User: The target is a bacterial malonate semialdehyde decarboxylase: MTEGRSDKEIKNIMDTVQDCSVEAFSVPIRDRYQIVTEHKPGRMILLDTGLGFERSEEAIVIQVFTSPRATINKNKFYKLLSKKLQENCNLDPKDLLISVMTNTDVDWSFGFGETQYLSGELPKDDKS

The starting binder is an antibody Fv: VH: QVQLQESGAEVMKPGASVKISCKATGYVFTKSAVEWMKQRPGGGLEYIGEIKPRYGHTYYNEKFKGKATFTADTSSNTAYMQLSSLTSEDSAVYYCARWDEEEEYWGQGTTLTVSS VL: DIELTQSPATLSVTPGDSVSLSCRASQSIRDHLHWYQQKSHEPPRLLIKYATELASGIPSRFSGSGSGTDFTLSINSVETEDFGMYFCGQDYRVQSTFGGGTKLEIK

The two are predicted to dock like this:
Amino acid sequence: MTEGRSDKEIKNIMDTVQDCSVEAFSVPIRDRYQIVTEHKPGRMILLDTGLGFERSEEAIVIQVFTSPRATINKNKFYKLLSKKLQENCNLDPKDLLISVMTNTDVDWSFGFGETQYLSGELPKDDKS
Amino acid sequence: QVQLQESGAEVMKPGASVKISCKATGYVFTKSAVEWMKQRPGGGLEYIGEIKPRYGHTYYNEKFKGKATFTADTSSNTAYMQLSSLTSEDSAVYYCARWDEEEEYWGQGTTLTVSS
Amino acid sequence: DIELTQSPATLSVTPGDSVSLSCRASQSIRDHLHWYQQKSHEPPRLLIKYATELASGIPSRFSGSGSGTDFTLSINSVETEDFGMYFCGQDYRVQSTFGGGTKLEIK
């Protein structure tokens, strides 16, 4: 996101994104890993790919790394996130860009150099 | 220190318009939204809406759309709320407020009296 | 709109008593609930932010608890300066809302 949001606004964005992830992907409440990056003015160039709209200076990009998710759950996530960020944060839907990058259970190590999904310390992801 | 100084009390006739100011000192004015609240005598607090001074983005409570209009002047670090088509229902104390990450700061309040 | 219901409407106590004030939200607001004190002819003053965090300069006899929909403000050993109105407010949504208030008065 571009610099200029208060920590209060950023907290509300982060909480909203987590709530949407829990609802759309059925993740455990403690499955929360979020990194906010702020960029100086002019360091985010977000066009429309010819879709016919302009973004404001309030535009945000949400990048999600997740195990495989069904198309229906991804679509639910996009719609829910757009709605909830508008309701909670006054974010115009045109200012929300979402990208989902799919990986697998073996692509995660949560600490100690271990693969907790393979060791059985964590249940394998529900792909519903 | 953070301070929000509102303009003084106003006595207005029905049908008029009034512009209430909120001058900010002691923080980066463009860092956070300026919120506006209404409090009628003996009543609770109502959120009117907010303005983010950096780009002038506004949000209005549906109840106050068409009644309240927000502007901000970043050169003078002052937020404004204009109330139009005044009625006796607009008689209230109006507050501006803003958050930093640790505290919320309120103006001293502007008393508006609308009478014939 | 998220409604905040405060109870009781009025609480009459003697200095030295301990009290609890309730605020209930019509839907989950996580920890985005704030408590305010308002004395006559003054603006509201922030007491508790984010349900449990004491605001700067607020005495430790004030505390907050709760999350989701049920929230409590506690005052341990009420002092004479504590009498006045208490409001809860939420900003989980951009459309902020406030409770109707609890009046803390001397018995």

Where do they meet?

Model: On target helices bearing D7, K8, E9, K11, N12, D15, D19, E87 and N88, and on loops around G4, E57, E58 and N90. Target residues have no prefix, while H: and L: mark the binder's heavy and light chains, each numbered sequentially. All structures and binding outcomes here are computed, not measured.

User: How does the L:R30->L mutant bind compared with the starting design?

Model: It is predicted to bind more tightly and becomes the baseline. In CDR-L1, arginine forms salt bridges with D15 and D19 but sits near the target's positive R32. Leucine only grazes D15. Relief from repulsion may outweigh the lost bridges.

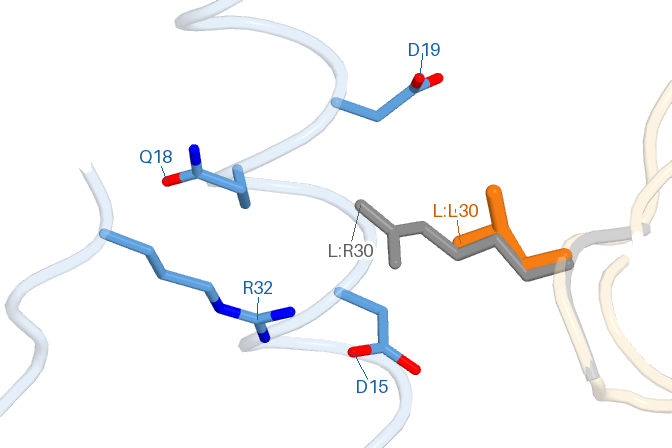
L:R30->L beside D15, D19 and R32, with the old side chain gray, the new one orange and target residues blue. Here and below, any dashes link polar atoms that lie close in one sampled model; the description keeps to bonds found in a majority of the models.

User: Is binding diminished by H:Y55->K?

Model: No, predicted binding is about the same, so the baseline stays. This CDR-H2 tyrosine rests against E57, and lysine replaces that packing with a salt bridge, apparently an even trade.

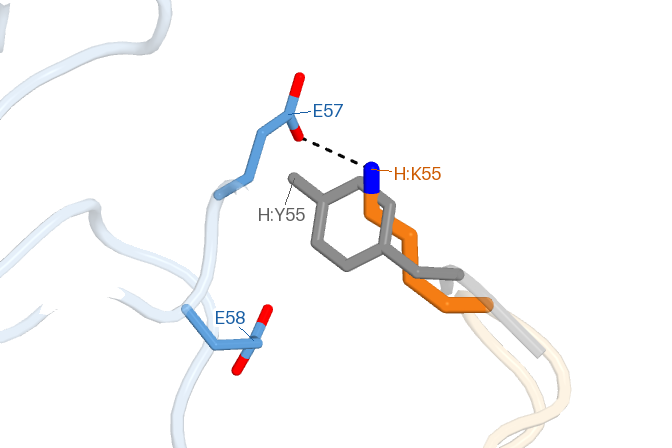
H:Y55->K beside target E57 and E58.

User: Is L:L30->S likely to make the binder stickier?

Model: No, it is predicted to be far less sticky. Leucine only brushes D15, and the serine mutant has no reliable bound structure, so contacts cannot explain the drop. Perhaps the loop needs the hydrocarbon bulk that both leucine and arginine provide.

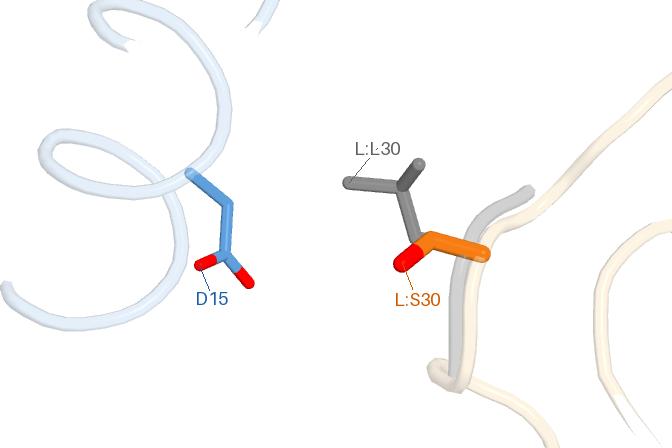
L:L30->S beside target D15.

User: How does H:Y59->H compare with the baseline in affinity?

Model: Its predicted affinity falls short. Tyrosine in CDR-H2 lies against N90, which histidine hardly reaches. The larger ring probably covers this part of the target loop better.

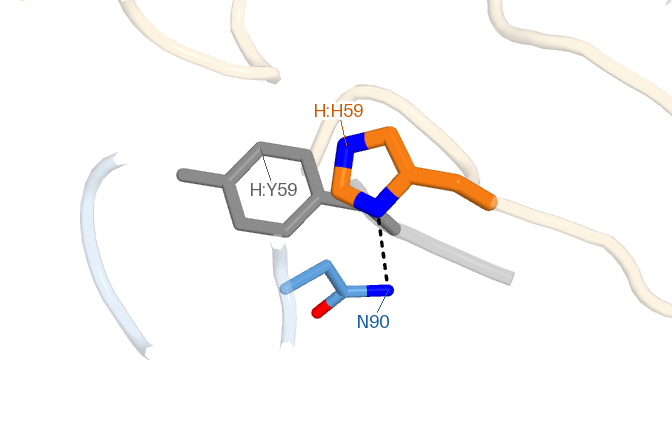
H:Y59->H beside target N90.

User: Is the interaction likely to be reinforced by L:Y92->V?

Model: No, it is expected to be severely undermined. This CDR-L3 tyrosine packs against N88 and hydrogen-bonds to D19, while its backbone bonds to N12. The valine mutant cannot be placed on the target with confidence. A short, branched side chain plausibly fails to span the two helices.

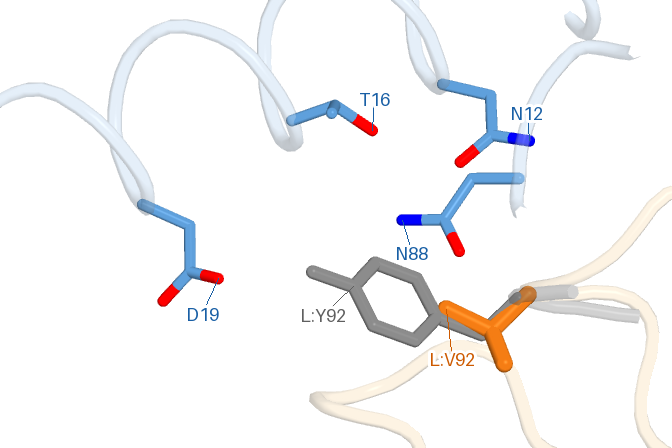
L:Y92->V among target N12, T16, D19 and N88.

User: After H:Y55->D, does the binder hold on more or less avidly?

Model: Apparently neither; modelled binding looks unchanged, and tyrosine stays. Aspartate gives up the E57 packing and sits near the negative E58, while L:V94 loses its contacts with N88 and N90. Gains elsewhere may compensate: H:K31 bonds to the R5 backbone, and H:R54 pairs with E9, though it also approaches the positive R5.

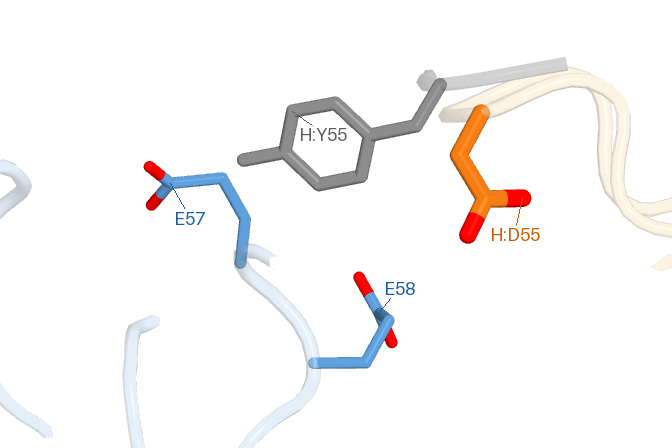
H:Y55->D beside target E57 and E58.

User: Describe how the L:Y92->W mutant binds compared with the baseline.

Model: It binds more tightly in the prediction and is carried forward. Tryptophan gives up the hydrogen bond to D19 but lies across D15, T16, D19 and N88. Broad coverage of both helices seems to outweigh that loss, even though L:V94 also loses its backbone bond to N88 and L:R93 nears the positive K84. A need for a large ring would fit the valine result too.

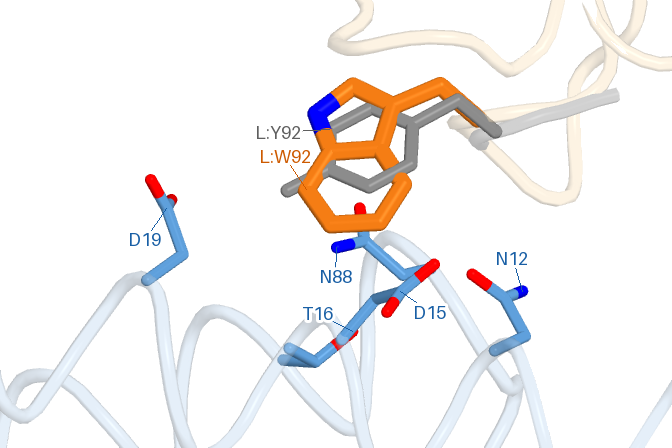
L:Y92->W among target D15, T16, D19 and N88.

User: Does H:H57->Y diminish binding?

Model: Yes, computed binding is diminished. Both rings at this CDR-H2 position press against E58, and tyrosine adds a hydrogen bond to the E57 backbone. However, packing is lost between H:K31 and S6 and between L:W92 and D19, suggesting that the bulkier ring shifts the overall fit.

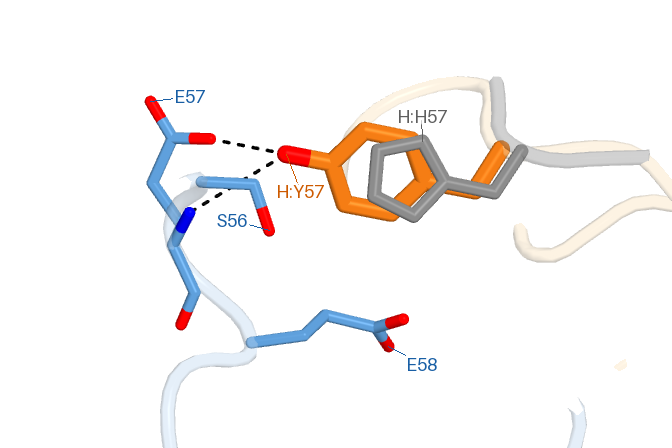
H:H57->Y beside target S56, E57 and E58.

User: Would L:V94->T make the binder stickier?

Model: No, it is expected to be less sticky. Threonine keeps this CDR-L3 valine's backbone bond to E87 and its packing against N90, and adds hydrogen bonds to the backbones of E87, N88 and N90. L:R93 gains packing against N88, but L:W92 loses D19. The contacts do not clearly explain the decline; the new bonds may not repay the cost of stripping water from a hydroxyl.

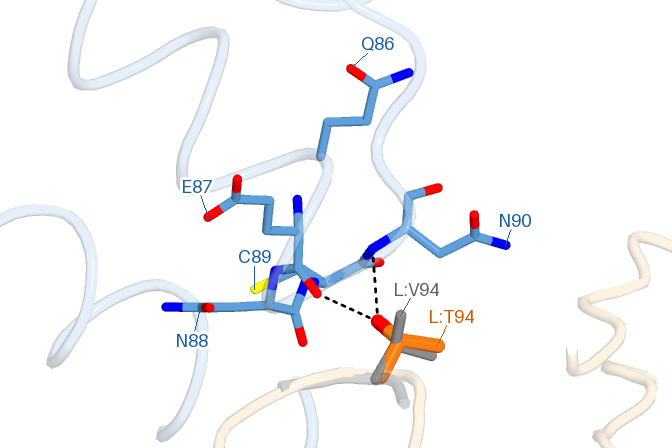
L:V94->T beside target E87, N88 and N90.

User: Where does H:H57->K stand against the baseline in affinity?

Model: It is predicted to outperform the baseline and takes its place. Histidine simply rests on E58, whereas lysine forms a salt bridge with it and hydrogen-bonds to the N90 backbone. A flexible, positive side chain seems to suit this acidic spot better than either ring.

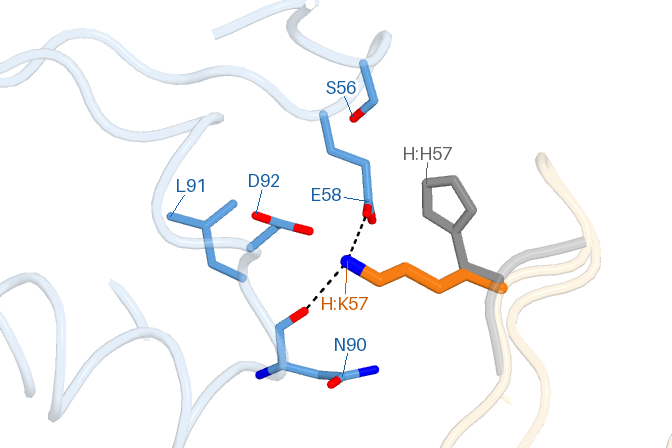
H:H57->K among target E58, N90 and D92.

User: Does H:Y55->L reinforce the interaction?

Model: No, its modelled strength is left about as it is, and so is the baseline. Tyrosine now contacts both E57 and E58, and leucine does the same, while H:R54 gains a salt bridge to E57. With aromatic, aliphatic, positive and negative residues faring alike, this position looks tolerant.

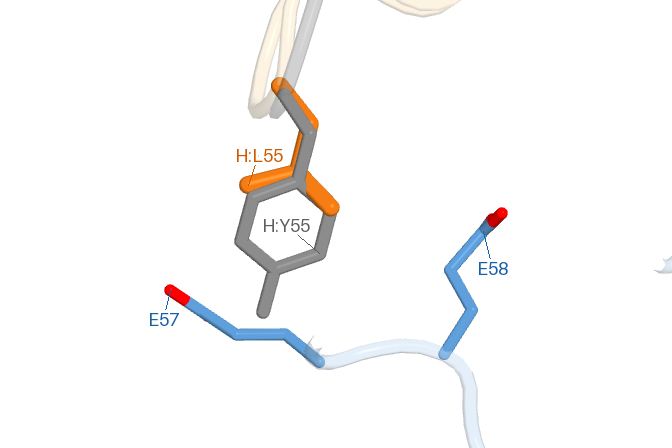
H:Y55->L beside target E57 and E58.

User: After H:S32->R, is binding more or less avid?

Model: Less avid, the prediction suggests. Serine in CDR-H1 just skims S6, and arginine packs against it. H:E35 gains a salt bridge to K8, but the H:T58 backbone loses its bond to N90. A long side chain may be awkward so close to the target's N-terminal loop.

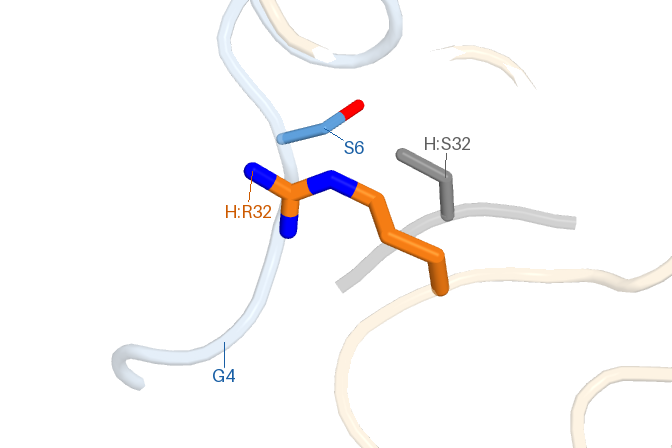
H:S32->R beside target G4 and S6.

User: How does the H:R54->S mutant bind relative to the baseline?

Model: It is computed to bind about as well and is not adopted. This CDR-H2 arginine bonds to the E3 backbone and leans on G4. Serine makes no lasting contact, and L:V94 also loses its packing against N90. The arginine's contacts apparently contribute little.

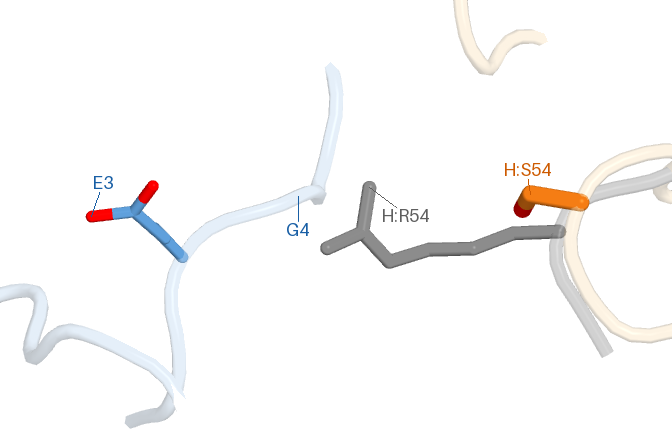
H:R54->S beside target E3 and G4.

User: Is binding diminished in the L:R93->G mutant?

Model: Yes, predicted binding is greatly diminished. Although near K84, this CDR-L3 arginine packs against E87, forms a salt bridge with it and hydrogen-bonds to N88. Glycine scarcely meets either residue. H:E35 gains a bridge to K8, but H:T58 and H:Y59 lose contacts with N90, and H:E101 loses its bond to D7. The arginine may therefore steady the wider interface.

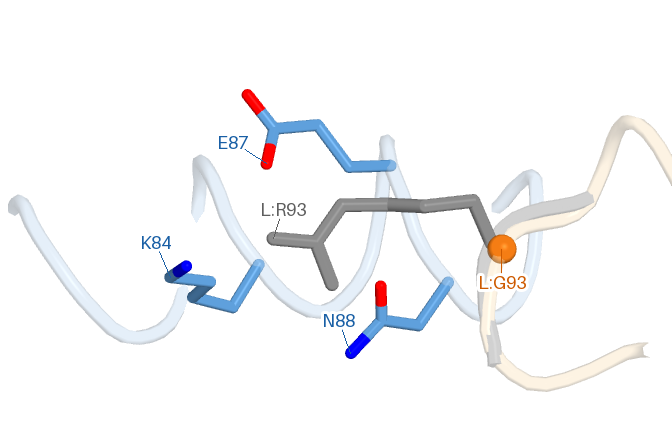
L:R93->G beside target K84, E87 and N88.

User: Is L:R93->N likely to make the binder stickier?

Model: No, it is modelled as less sticky, though the drop is smaller than with glycine. Asparagine also makes only glancing contact with E87 and N88, and the H:T58 and H:E101 bonds are again lost. Polarity alone seems a poor substitute for arginine's reach and charge.

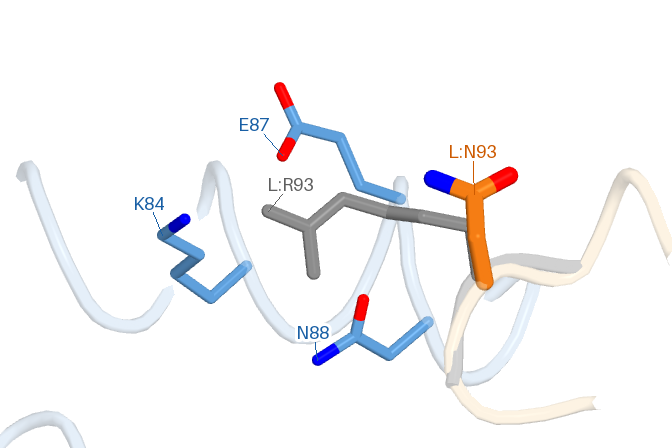
L:R93->N beside target K84, E87 and N88.

User: How does the affinity of H:Y59->N compare?

Model: It is predicted to fall short of the baseline. Asparagine retains the packing against N90 and adds a hydrogen bond to it, and L:V94 gains contact with N88 and C89, but H:T58 loses its backbone bond to N90. Together with histidine, this suggests that smaller polar groups cannot replace tyrosine's broad ring.

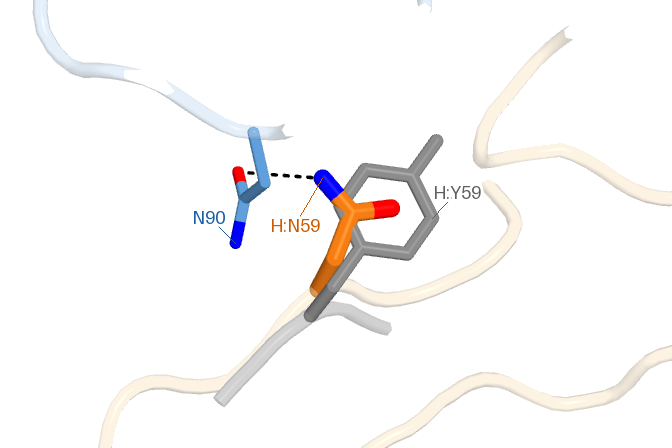
H:Y59->N beside target N90.

User: Is the interaction likely to be reinforced by H:S32->G + H:E102->G?

Model: Yes, it is predicted to be reinforced, and both mutations are kept. Where serine only skims S6, H:G32 makes a backbone-to-backbone hydrogen bond with G4. In CDR-H3, H:E102 has no stable contact, whereas the H:G102 backbone bonds to D7.

H:W99 also gains a bond to D7, H:E35 pairs with K8, and H:E101 loses both its bond to the D7 backbone and its charge repulsion with that residue. Meanwhile, H:K52 nears the positive R5 and H:Y55 slips off E58. The glycines may allow a closer approach with less negative charge near D7, but neither mutation can be credited separately.

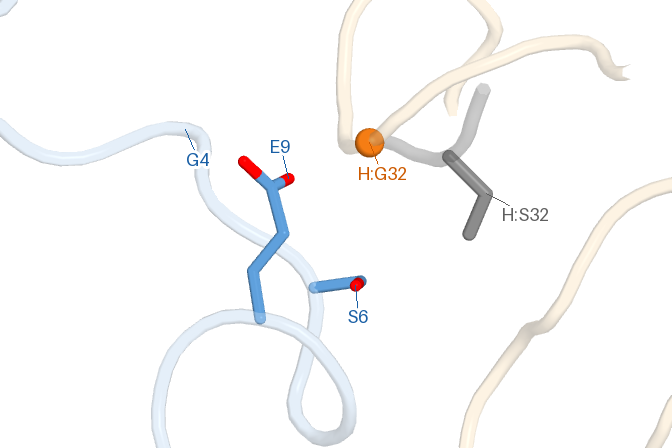
H:S32->G beside target G4, S6 and E9.

User: Which design is best overall?

Model: The one carrying L:R30->L + L:Y92->W + H:H57->K + H:S32->G + H:E102->G. It is predicted to bind far better than the starting design, with a confidently modelled interface.

Its sequence is: VH: QVQLQESGAEVMKPGASVKISCKATGYVFTKGAVEWMKQRPGGGLEYIGEIKPRYGKTYYNEKFKGKATFTADTSSNTAYMQLSSLTSEDSAVYYCARWDEGEEYWGQGTTLTVSS VL: DIELTQSPATLSVTPGDSVSLSCRASQSILDHLHWYQQKSHEPPRLLIKYATELASGIPSRFSGSGSGTDFTLSINSVETEDFGMYFCGQDWRVQSTFGGGTKLEIK

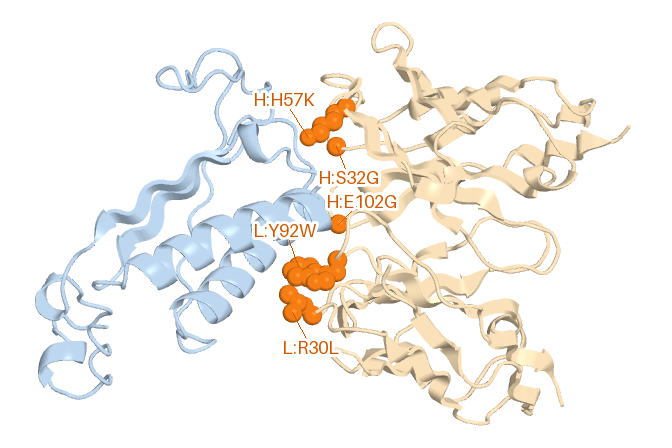
The final complex, with the target pale blue, the binder pale orange and side chains that differ from the start as orange spheres.

User: What does this target want from a binder?

Model: In the light chain, the predictions favor a large aromatic at L:92 spanning D15, T16 and N88, arginine at L:93 against E87, and leucine at L:30. In the heavy chain, they favor a flexible positive residue at H:57 for E58, tyrosine at H:59 over N90, and glycines at H:32 and H:102, taken together, with backbone bonds to G4 and D7. Salt bridges to K8, K11 and E9 also line the modelled interface, though no mutant tests them directly. H:55 accepts varied chemistry, and H:54 tolerates serine.

The predictions disfavor small replacements at L:30, L:92, L:93 and H:59, as well as arginine at H:32, tyrosine at H:57 and threonine for valine at L:94. Extra hydrogen bonds alone are an unreliable guide here, since several mutants gain them while losing contacts elsewhere and are predicted to bind more weakly.